# Reshaping a nanobody against a Bacillaceae histidine kinase, step by step

The target is a histidine kinase from Bacillaceae, and the sequence below may be only one domain of it.

Target sequence: MEIKSILMSSENHNGWKIEDLLEQVIVEVSHKINKIINDPSPQAQLVVRNNLAIIEHLGAAEALQRSSYVVLDAMKPNEGPAGKPRIGK

Starting nanobody, numbered sequentially along the chain: QVQLVESGGGSVQAGGSLRLSCAASGSTFSSLAFGWYRQAPGKQRELVAAISSGGFPIYADFVKGRFTISRDNAKNTVYLQMNSLKPEDTAVYYCKAARNFESLFNDGDTYWGQGTQVTVSS

In silico complex, binder last:
């Protein structure tokens, strides 16, 4: 069985951008715990705490992805005599 | 140490709206996670909404889209916009701050405000 690619690439134009996929997962994890967030049982509390940590880690991952775009955009050649265009941007 | 001051509580009729504010001082606001909790007479304190340091909100199921938590890092303030208020929303509302999202559920290393009363009459 062939493993299907999920992420956008030159070979998968309809795939997800990483930051959009992460945001969708965050939203879905959030909805899963809404009903138990105030449940006092030890099992519910563990699940809630773990999923809140997951949301925080996914949010940090999304921020890193967006930070990479800012850096790459800043590297575009647009400089006068002191700078040089980059080939293959 | 972090100090939290809530404001914006009061009395409204059912169906009305209120906006609660939580002003934070004494620490780096942008690194903290915040939660709004409420406690009605004779009941346990319960989470209403929480927001991560990155701005991702979480809501208790009973909110059902009626409340919105937000943060303004420039003003060091967390908000709770409450719409379509019901008599069962009557409670003292507390702001809580923690080092990170998971820590809102731990008893240590957290800070509470004094609370603000919300009363919803039918």
């Amino acid at each position: 069985m062939e493993i299907k690619s999920i992420l956008m690439s030159s070979e998968n134009h309809n795939g997800w951008k990483i930051e959009d996929l992460l945001e969708q997962v965050i939203v879905e994890v959030s909805h899963k715990i809404n009903k138990i967030i105030n449940d006092p049982s030890p099992q519910a509390q563990l699940v809630v705490r773990n999923n809140l940590a997951i949301i925080e880690h996914l949010g940090a991952a999304e921020a890193l992805q967006r930070s990479s775009y800012v850096v790459l955009d800043a590297m575009k050649p647009n400089e006068g005599p002191a700078g040089k265009p980059r080939i293959g941007k | 140490q972090v100090q939290l001051v809530e404001s914006g509580g009061g009395s409204v009729q059912a169906g009305g709206s209120l906006r609660l504010s939580c002003a934070a001082s004494g620490s780096t606001f942008s690194s903290l996670a915040f939660g709004w909790y409420r406690q009605a007479p004779g009941k346990q304190r319960e989470l209403v909404a929480a927001i991560s340091s990155g701005g991702f909100p979480i809501y208790a199921d009973f909110v059902k889209g009626r409340f919105t938590i937000s943060r303004d890092n420039a003003k060091n303030t967390v908000y709770l916009q409450m719409n379509s208020l019901k008599p069962e929303d009557t409670a003292v509302y507390y702001c809580k701050a923690a080092r990170n999202f998971e820590s809102l559920f731990n008893d240590g290393d957290t800070y509470w405000g004094q609370g603000t009363q919300v009363t919803v009459s039918s």

All structures and binding outcomes described here are computed, not measured, and only experiments could confirm them.

**Step 1.** The first substitution puts proline in place of Glu102, in the binder's CDR3 loop. It is superior by the score, a plain predicted gain, and becomes the current lead. In the starting design, Glu102 lies against Arg49 and Ala53 of the target. Pro102 keeps both contacts and adds the target's Leu52. Elsewhere, the binder's Asp61 now forms a salt bridge with the target's Lys35. A likely reason for the gain is that compact, apolar proline suits a spot beside leucine and alanine better than a charged side chain does, even with an arginine close by.

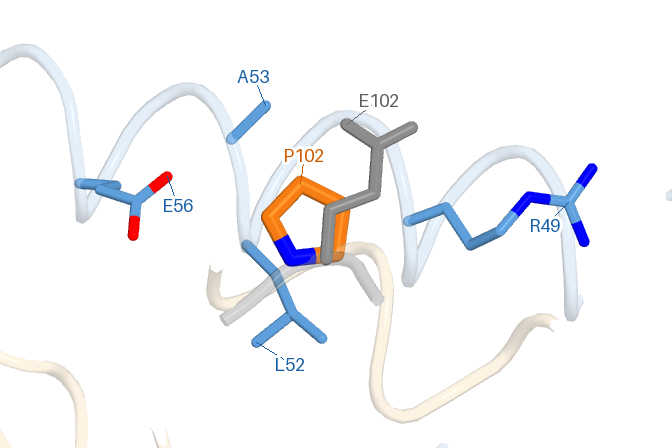
Proline in place of Glu102, with the old side chain in gray, the new one in orange and target residues Arg49, Leu52, Ala53 and Glu56 in blue. Throughout, dashed lines are the polar contacts of just the one model drawn; the description keeps to bonds found in a majority of the models.

**Step 2.** Next comes histidine in place of Gly54, in CDR2. Predicted affinity falls, so the current lead keeps its glycine. Gly54 has no steady contact with the target, whereas His54 reaches Gly59 and Ala60. That looks like an improvement on its own, but the model also loses the salt bridge between the binder's Asp61 and the target's Lys35, along with the contact between the binder's Phe105 and the target's Arg49. Perhaps the new contacts do not repay those losses. The lesson is to read the whole interface, not just the changed residue.

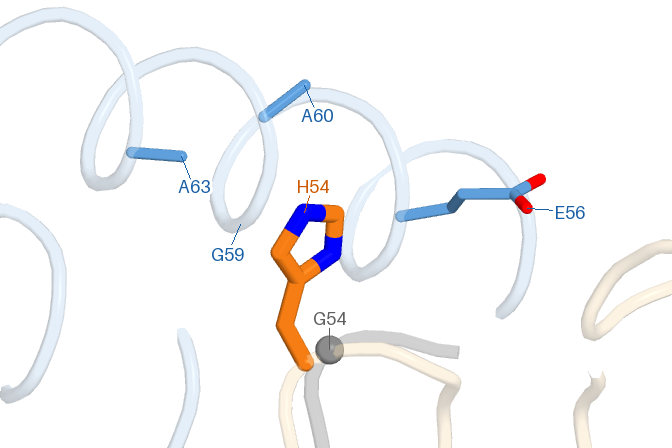
Histidine in place of Gly54, shown with target residues Glu56, Gly59, Ala60 and Ala63.

**Step 3.** Here alanine takes the place of Phe101, in CDR3. The predicted loss is large, and the substitution is dropped. In the current lead, the ring of Phe101 sits against Leu52, Ile55 and Glu56 of the target, while its backbone hydrogen-bonds to Glu56. With Ala101 the model cannot place the binder reliably, so there are no new contacts to compare. The probable cause is size: alanine is too small to fill the space that the phenylalanine ring occupies.

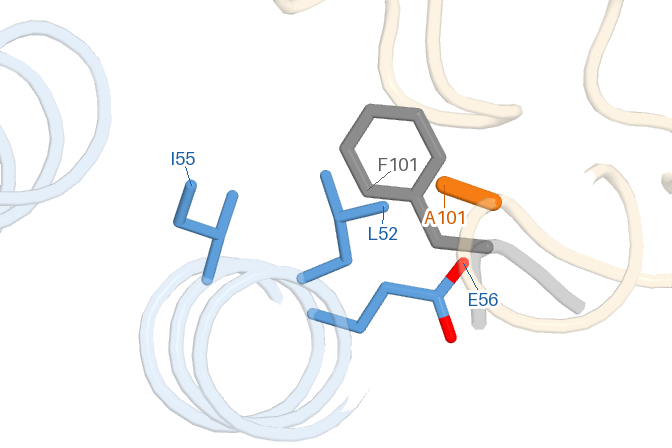
Alanine in place of Phe101, shown with target residues Leu52, Ile55 and Glu56.

**Step 4.** Position 102 is tried again, with glutamine in place of Pro102. This variant ranks lower than the current lead, which retains its proline. Gln102 still touches the target's Arg49 and Ala53 but no longer Leu52. The binder's Ile58 also loses its contact with Leu52, and the Asp61 salt bridge with Lys35 disappears. In partial exchange, Phe105 of the binder gains a contact with the target's Gln45. As an inference, a polar amide is a weaker partner for leucine than proline is.

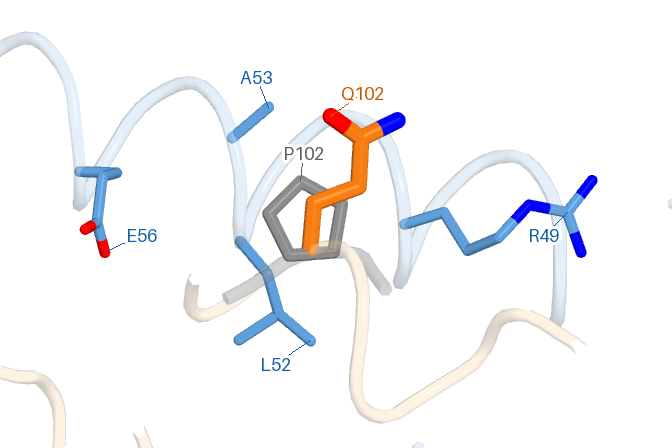
Glutamine in place of Pro102, shown with target residues Arg49, Leu52, Ala53 and Glu56.

**Step 5.** Two CDR3 substitutions arrive together: glycine in place of Pro102 and lysine in place of Phe105. The score barely separates this variant from the current lead, which stays as it is. Gly102 makes only faint contact with the target's Arg49, Leu52 and Ala53. Phe105 had rested against Ile37, Val48, Arg49 and Leu52; Lys105 keeps Val48 and Arg49, and its side chain hydrogen-bonds to the backbone of Ile37. The binder's Asp61 loses both its packing and its salt bridge with Lys35. The new hydrogen bond may offset some of the lost contact, but the pair cannot show what either substitution does alone.

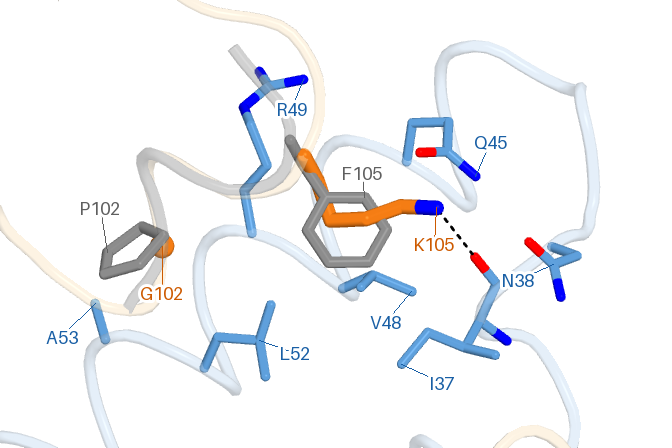
Glycine in place of Pro102 and lysine in place of Phe105, shown with target residues Ile37, Asn38, Gln45, Val48, Arg49, Leu52 and Ala53.

**Step 6.** Another CDR3 pair follows: arginine in place of Asn100 and glycine in place of Phe101. By the score it is far inferior, and neither change is carried forward. Asn100 only grazes the target's Glu56, while Phe101 has the substantial contacts seen in step 3. The model finds no dependable placement for the new complex. Removing the ring at 101 is a plausible cause, since alanine there also brings a large predicted loss, but the contribution of Arg100 remains unknown.

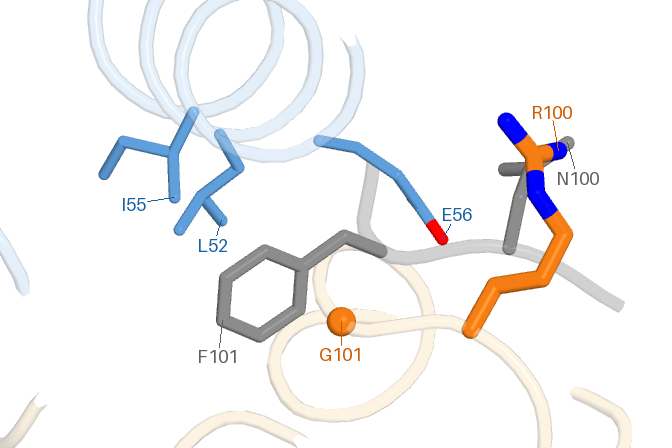
Arginine in place of Asn100 and glycine in place of Phe101, shown with target residues Leu52, Ile55 and Glu56.

**Step 7.** Position 100 now changes alone, to aspartate in place of Asn100. Predicted affinity is essentially unchanged, and the current lead keeps asparagine. The substitution sets a negative charge near the target's Glu56, which is also negative. Like charges repel, so a penalty might be expected, yet none is evident. One reading is that this side chain, which had only slight contact to begin with, matters little to the modelled interface.

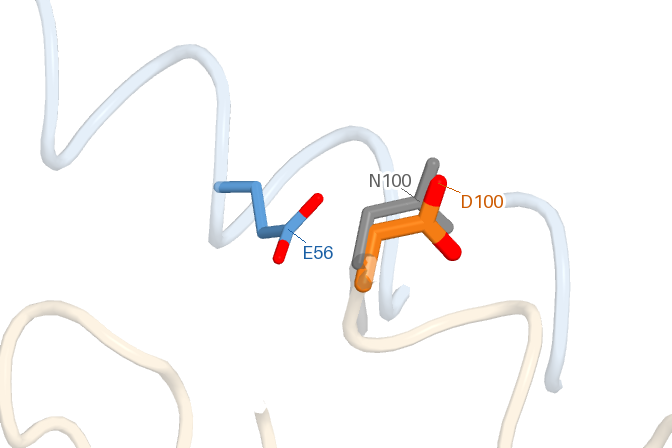
Aspartate in place of Asn100, shown with target residue Glu56.

**Step 8.** Attention turns to CDR2, with valine in place of Ile58. The variant ranks higher, a plain predicted gain, and is the new current lead. Ile58 lies against Ser30, Ile37 and Leu52 of the target. Val58 keeps all three and adds Ile33. Both side chains are apolar and branched, but valine is slightly smaller, so it may simply fit this greasy patch with less crowding.

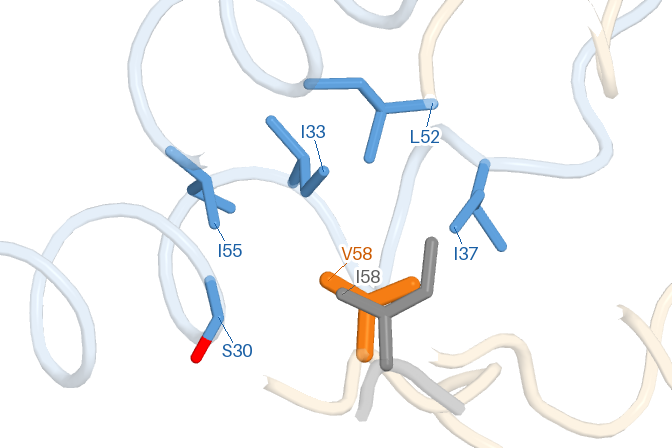
Valine in place of Ile58, shown with target residues Ser30, Ile33, Ile37, Leu52 and Ile55.

**Step 9.** The same position then receives glutamine in place of Val58. A large predicted loss follows, and valine stays. Val58 touches the target's Ser30, Ile33, Ile37 and Leu52, three of which are apolar. With Gln58 the model no longer settles on a trustworthy arrangement, so its contacts cannot be read. The likeliest explanation is polarity: a longer side chain ending in an amide is poorly suited to a pocket lined mainly by isoleucine and leucine.

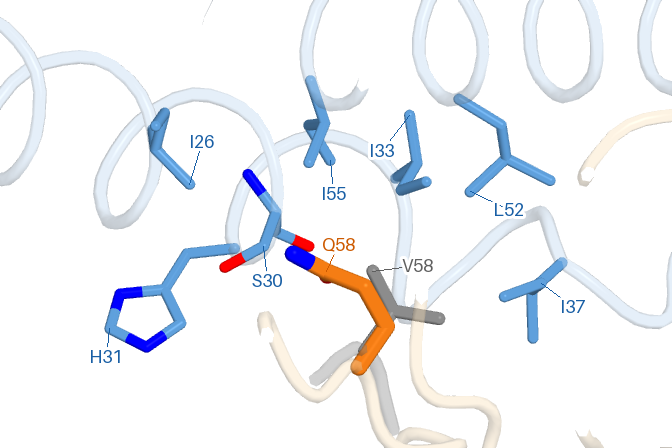
Glutamine in place of Val58, laid onto the earlier design's pose, shown with target residues Ile26, Ser30, His31, Ile33, Ile37, Leu52 and Ile55.

**Step 10.** Back in CDR3, tyrosine stands in place of Asn100. It is inferior by the score, and asparagine remains in the current lead. Tyr100 trades the light touch on Glu56 for equally light touches on the target's Ala53 and His57. Nearby, the backbone hydrogen bond from the binder's Phe101 to Glu56 is lost, while the binder's Ser53 gains a hydrogen bond to that same glutamate. The bulk of tyrosine may disturb its neighbor Phe101 without earning a firm contact of its own.

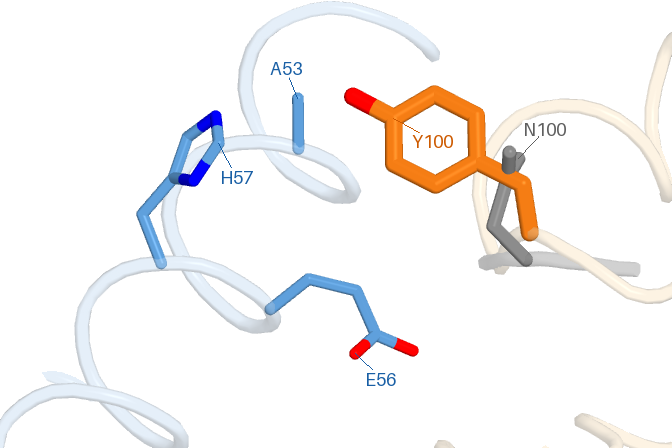
Tyrosine in place of Asn100, shown with target residues Ala53, Glu56 and His57.

**Step 11.** The next substitution is histidine in place of Pro57, in CDR2. Predicted affinity falls, and proline is retained. Pro57 has only a slight contact with the target's Ser30, whereas the backbone of His57 forms a hydrogen bond to it. On contacts alone this should look favorable, so they do not explain the loss. An added hydrogen bond is no guarantee of a better rank.

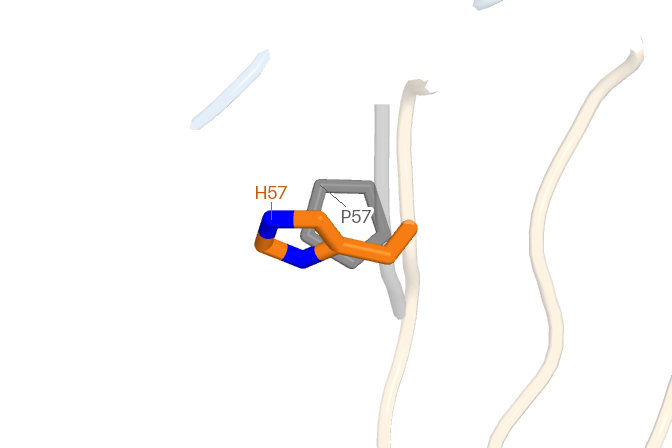
Histidine in place of Pro57, where no target residue lies close enough to be drawn.

**Step 12.** Two CDR2 substitutions are made at once: histidine in place of Gly54 and histidine in place of Phe56. Together they bring a plain predicted gain, and both enter the current lead. His54 rests against the target's Gly59 and Ala60, as it does in step 2. Phe56 had lain against Ile26, Ile55 and Gly59; His56 keeps Ile26 and hydrogen-bonds to Glu23 and Glu62. A polar ring plausibly suits a spot flanked by two glutamates better than a purely apolar one. Still, histidine at 54 ranks lower when tried alone in an earlier lead, and histidine at 56 is not tested alone, so the gain belongs to the pair.

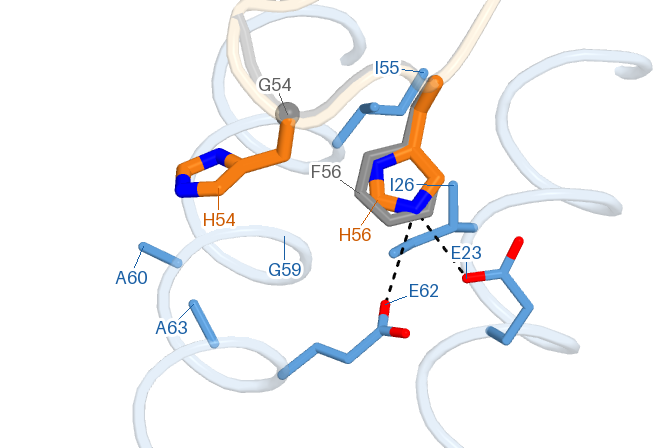
Histidine in place of both Gly54 and Phe56, shown with target residues Glu23, Ile26, Ile55, Gly59, Ala60, Glu62 and Ala63.

**Step 13.** Serine now takes the place of Asn100 in CDR3. The variant scores level with the current lead, which does not change. Ser100, like Asn100, merely brushes the target's Glu56. Both side chains are small to medium and polar, and with so little contact before or after, the modelled interface has little reason to prefer either.

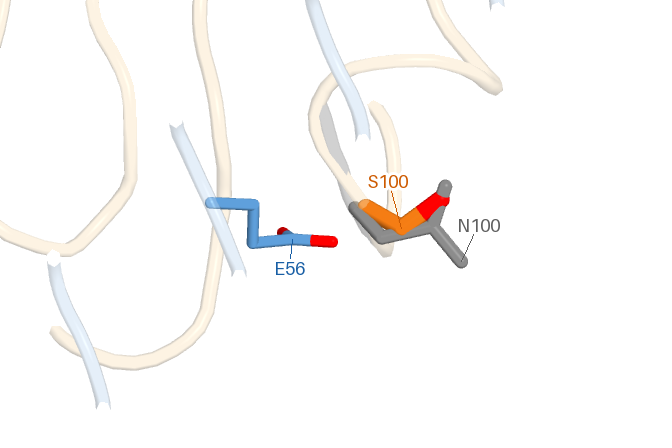
Serine in place of Asn100, shown with target residue Glu56.

**Step 14.** In CDR2, arginine is placed where the current lead has His54. No clear predicted difference results, and histidine stays. Arg54 rests against the same two target residues, Gly59 and Ala60. The neighboring His56 shifts its contacts, gaining Ile55 but losing its hydrogen bond to Glu62. Position 54 seems to accept either of these larger polar side chains, perhaps because both can cover the small glycine and alanine.

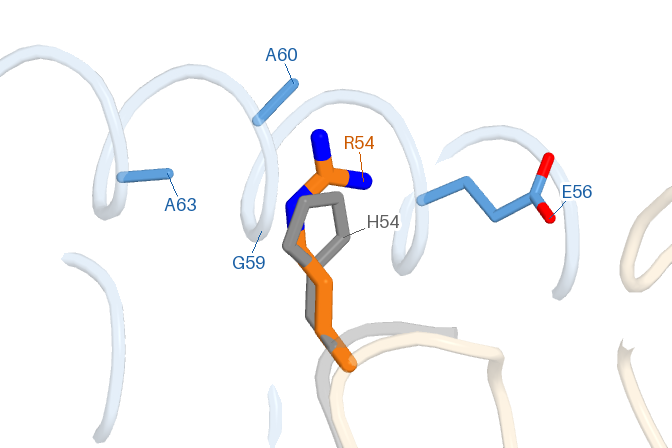
Arginine in place of His54, shown with target residues Glu56, Gly59, Ala60 and Ala63.

**Step 15.** Isoleucine returns in place of Val58. This ranks lower than the current lead, so valine holds its position. In the present model, Val58 touches Ser30, Ile37 and Leu52 of the target, and Ile58 touches exactly the same three. The contact list therefore cannot account for the difference. The result does agree in direction with step 8, and slight crowding by the larger side chain remains a reasonable guess.

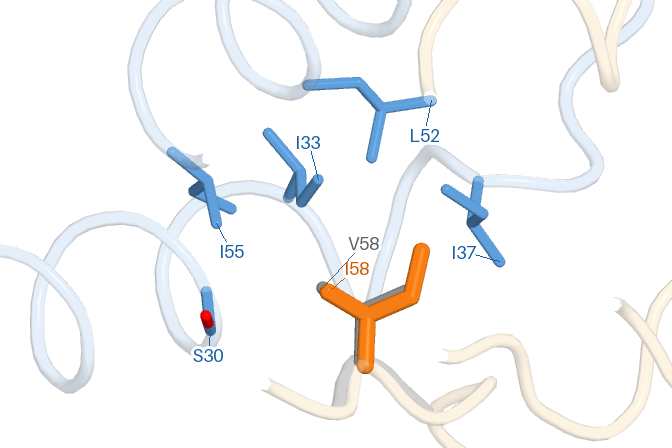
Isoleucine in place of Val58, shown with target residues Ser30, Ile33, Ile37, Leu52 and Ile55.

**Step 16.** At CDR3 position 101, aspartate replaces the ring, standing in place of Phe101. The variant falls far below the current lead by the score and is set aside. Phe101's contacts with Leu52, Ile55 and Glu56 vanish, and Asp101 has no lasting contact with the target. The binder's Ser53 gains hydrogen bonds to Glu56 through both backbone and side chain, while Phe105 loses Ile37. Those new bonds evidently do not compensate in the prediction. A small, negatively charged side chain is presumably ill suited to a site made of leucine, isoleucine and glutamate.

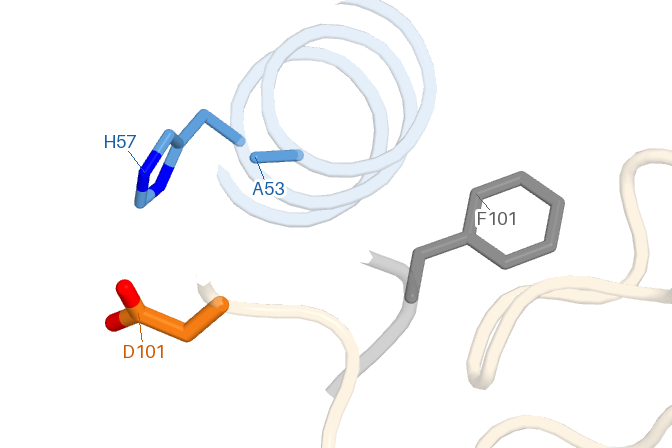
Aspartate in place of Phe101, with the old binder laid onto the new pose, shown with target residues Ala53 and His57.

**Step 17.** A CDR2 pair comes next: glycine in place of Pro57 and isoleucine in place of Val58. The outcome is a predicted loss, and neither is kept. Gly57 has the same marginal contact with the target's Ser30 as proline. Ile58 holds Ser30 and Ile37 but loses Leu52, and the binder's Pro102 loses Arg49. Isoleucine alone also ranks lower in step 15, so it may account for some of the loss; whether glycine adds to it cannot be told.

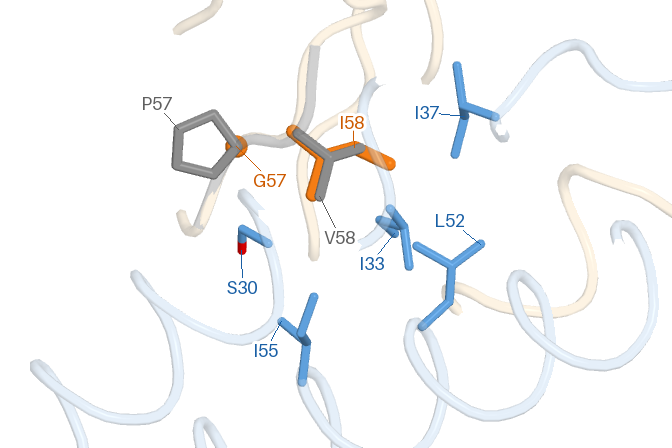
Glycine in place of Pro57 and isoleucine in place of Val58, shown with target residues Ser30, Ile33, Ile37, Leu52 and Ile55.

**Step 18.** Methionine is substituted in place of Phe101. Predicted affinity holds steady, and the current lead keeps phenylalanine. Met101 reproduces the contacts with Leu52, Ile55 and Glu56, including the backbone hydrogen bond to Glu56. Around it, the binder's Asn100 sits more firmly against Glu56, while Pro102 loses Arg49. Methionine is not aromatic, but it is large and apolar, which appears to be what this site asks for.

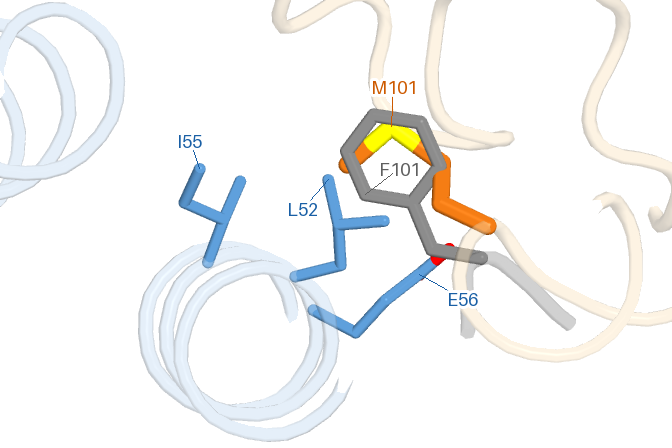
Methionine in place of Phe101, shown with target residues Leu52, Ile55 and Glu56.

The best design overall is the lead established in step 12. It carries His54, His56, Val58 and Pro102, and its predicted affinity is far above that of the starting nanobody.

Final nanobody: QVQLVESGGGSVQAGGSLRLSCAASGSTFSSLAFGWYRQAPGKQRELVAAISSHGHPVYADFVKGRFTISRDNAKNTVYLQMNSLKPEDTAVYYCKAARNFPSLFNDGDTYWGQGTQVTVSS

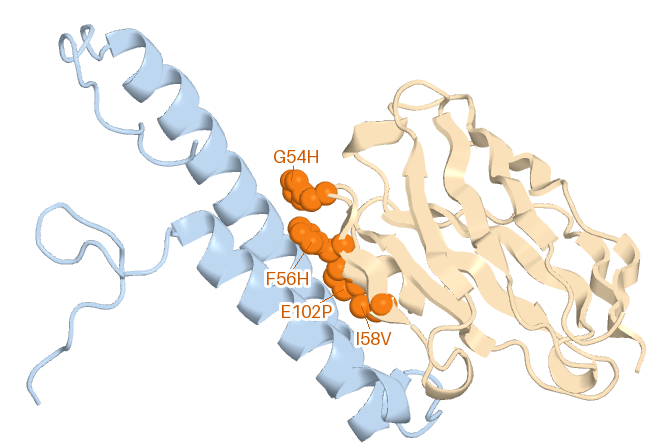
The whole final complex, with the target in pale blue, the binder in pale orange and the side chains that differ from the start as orange spheres.

**What this target wants from a binder**

The predictions favor a binder with an apolar core and polar groups at selected points around it. Position 101 matters most clearly: it needs a large apolar side chain against Leu52 and Ile55, and phenylalanine and methionine serve about equally well. Alanine and aspartate there both bring large predicted losses. Position 58 favors a compact, branched, apolar side chain facing Ile37 and Leu52. Valine ranks above isoleucine, and glutamine is to be avoided.

At 102, proline ranks above both glutamate and glutamine beside Arg49, Leu52 and Ala53. Glycine is tried there only alongside Lys105, and that pair matches the lead of its time, so neither proline at 102 nor phenylalanine at 105 is shown to be indispensable.

Near Glu23 and Glu62, histidine at 56 offers fitting hydrogen bonds, though its benefit is seen only together with His54. At 54, histidine and arginine score alike in the later lead, while histidine alone ranks below glycine in the earlier one. Position 100 tolerates asparagine, aspartate or serine, but bulky tyrosine is disfavored. Proline at 57 is best left alone, since histidine ranks lower and glycine is tested only in a losing pair.

Leu47, which touches Ile37 and hydrogen-bonds through its backbone to Asn38, and Asp61, which pairs with Asn34 and Lys35, complete the modelled interface. Neither is varied here, so their importance is inferred from contacts alone. Above all, the predictions favor protecting the apolar core before pursuing extra hydrogen bonds, which more than once appear in variants that rank lower.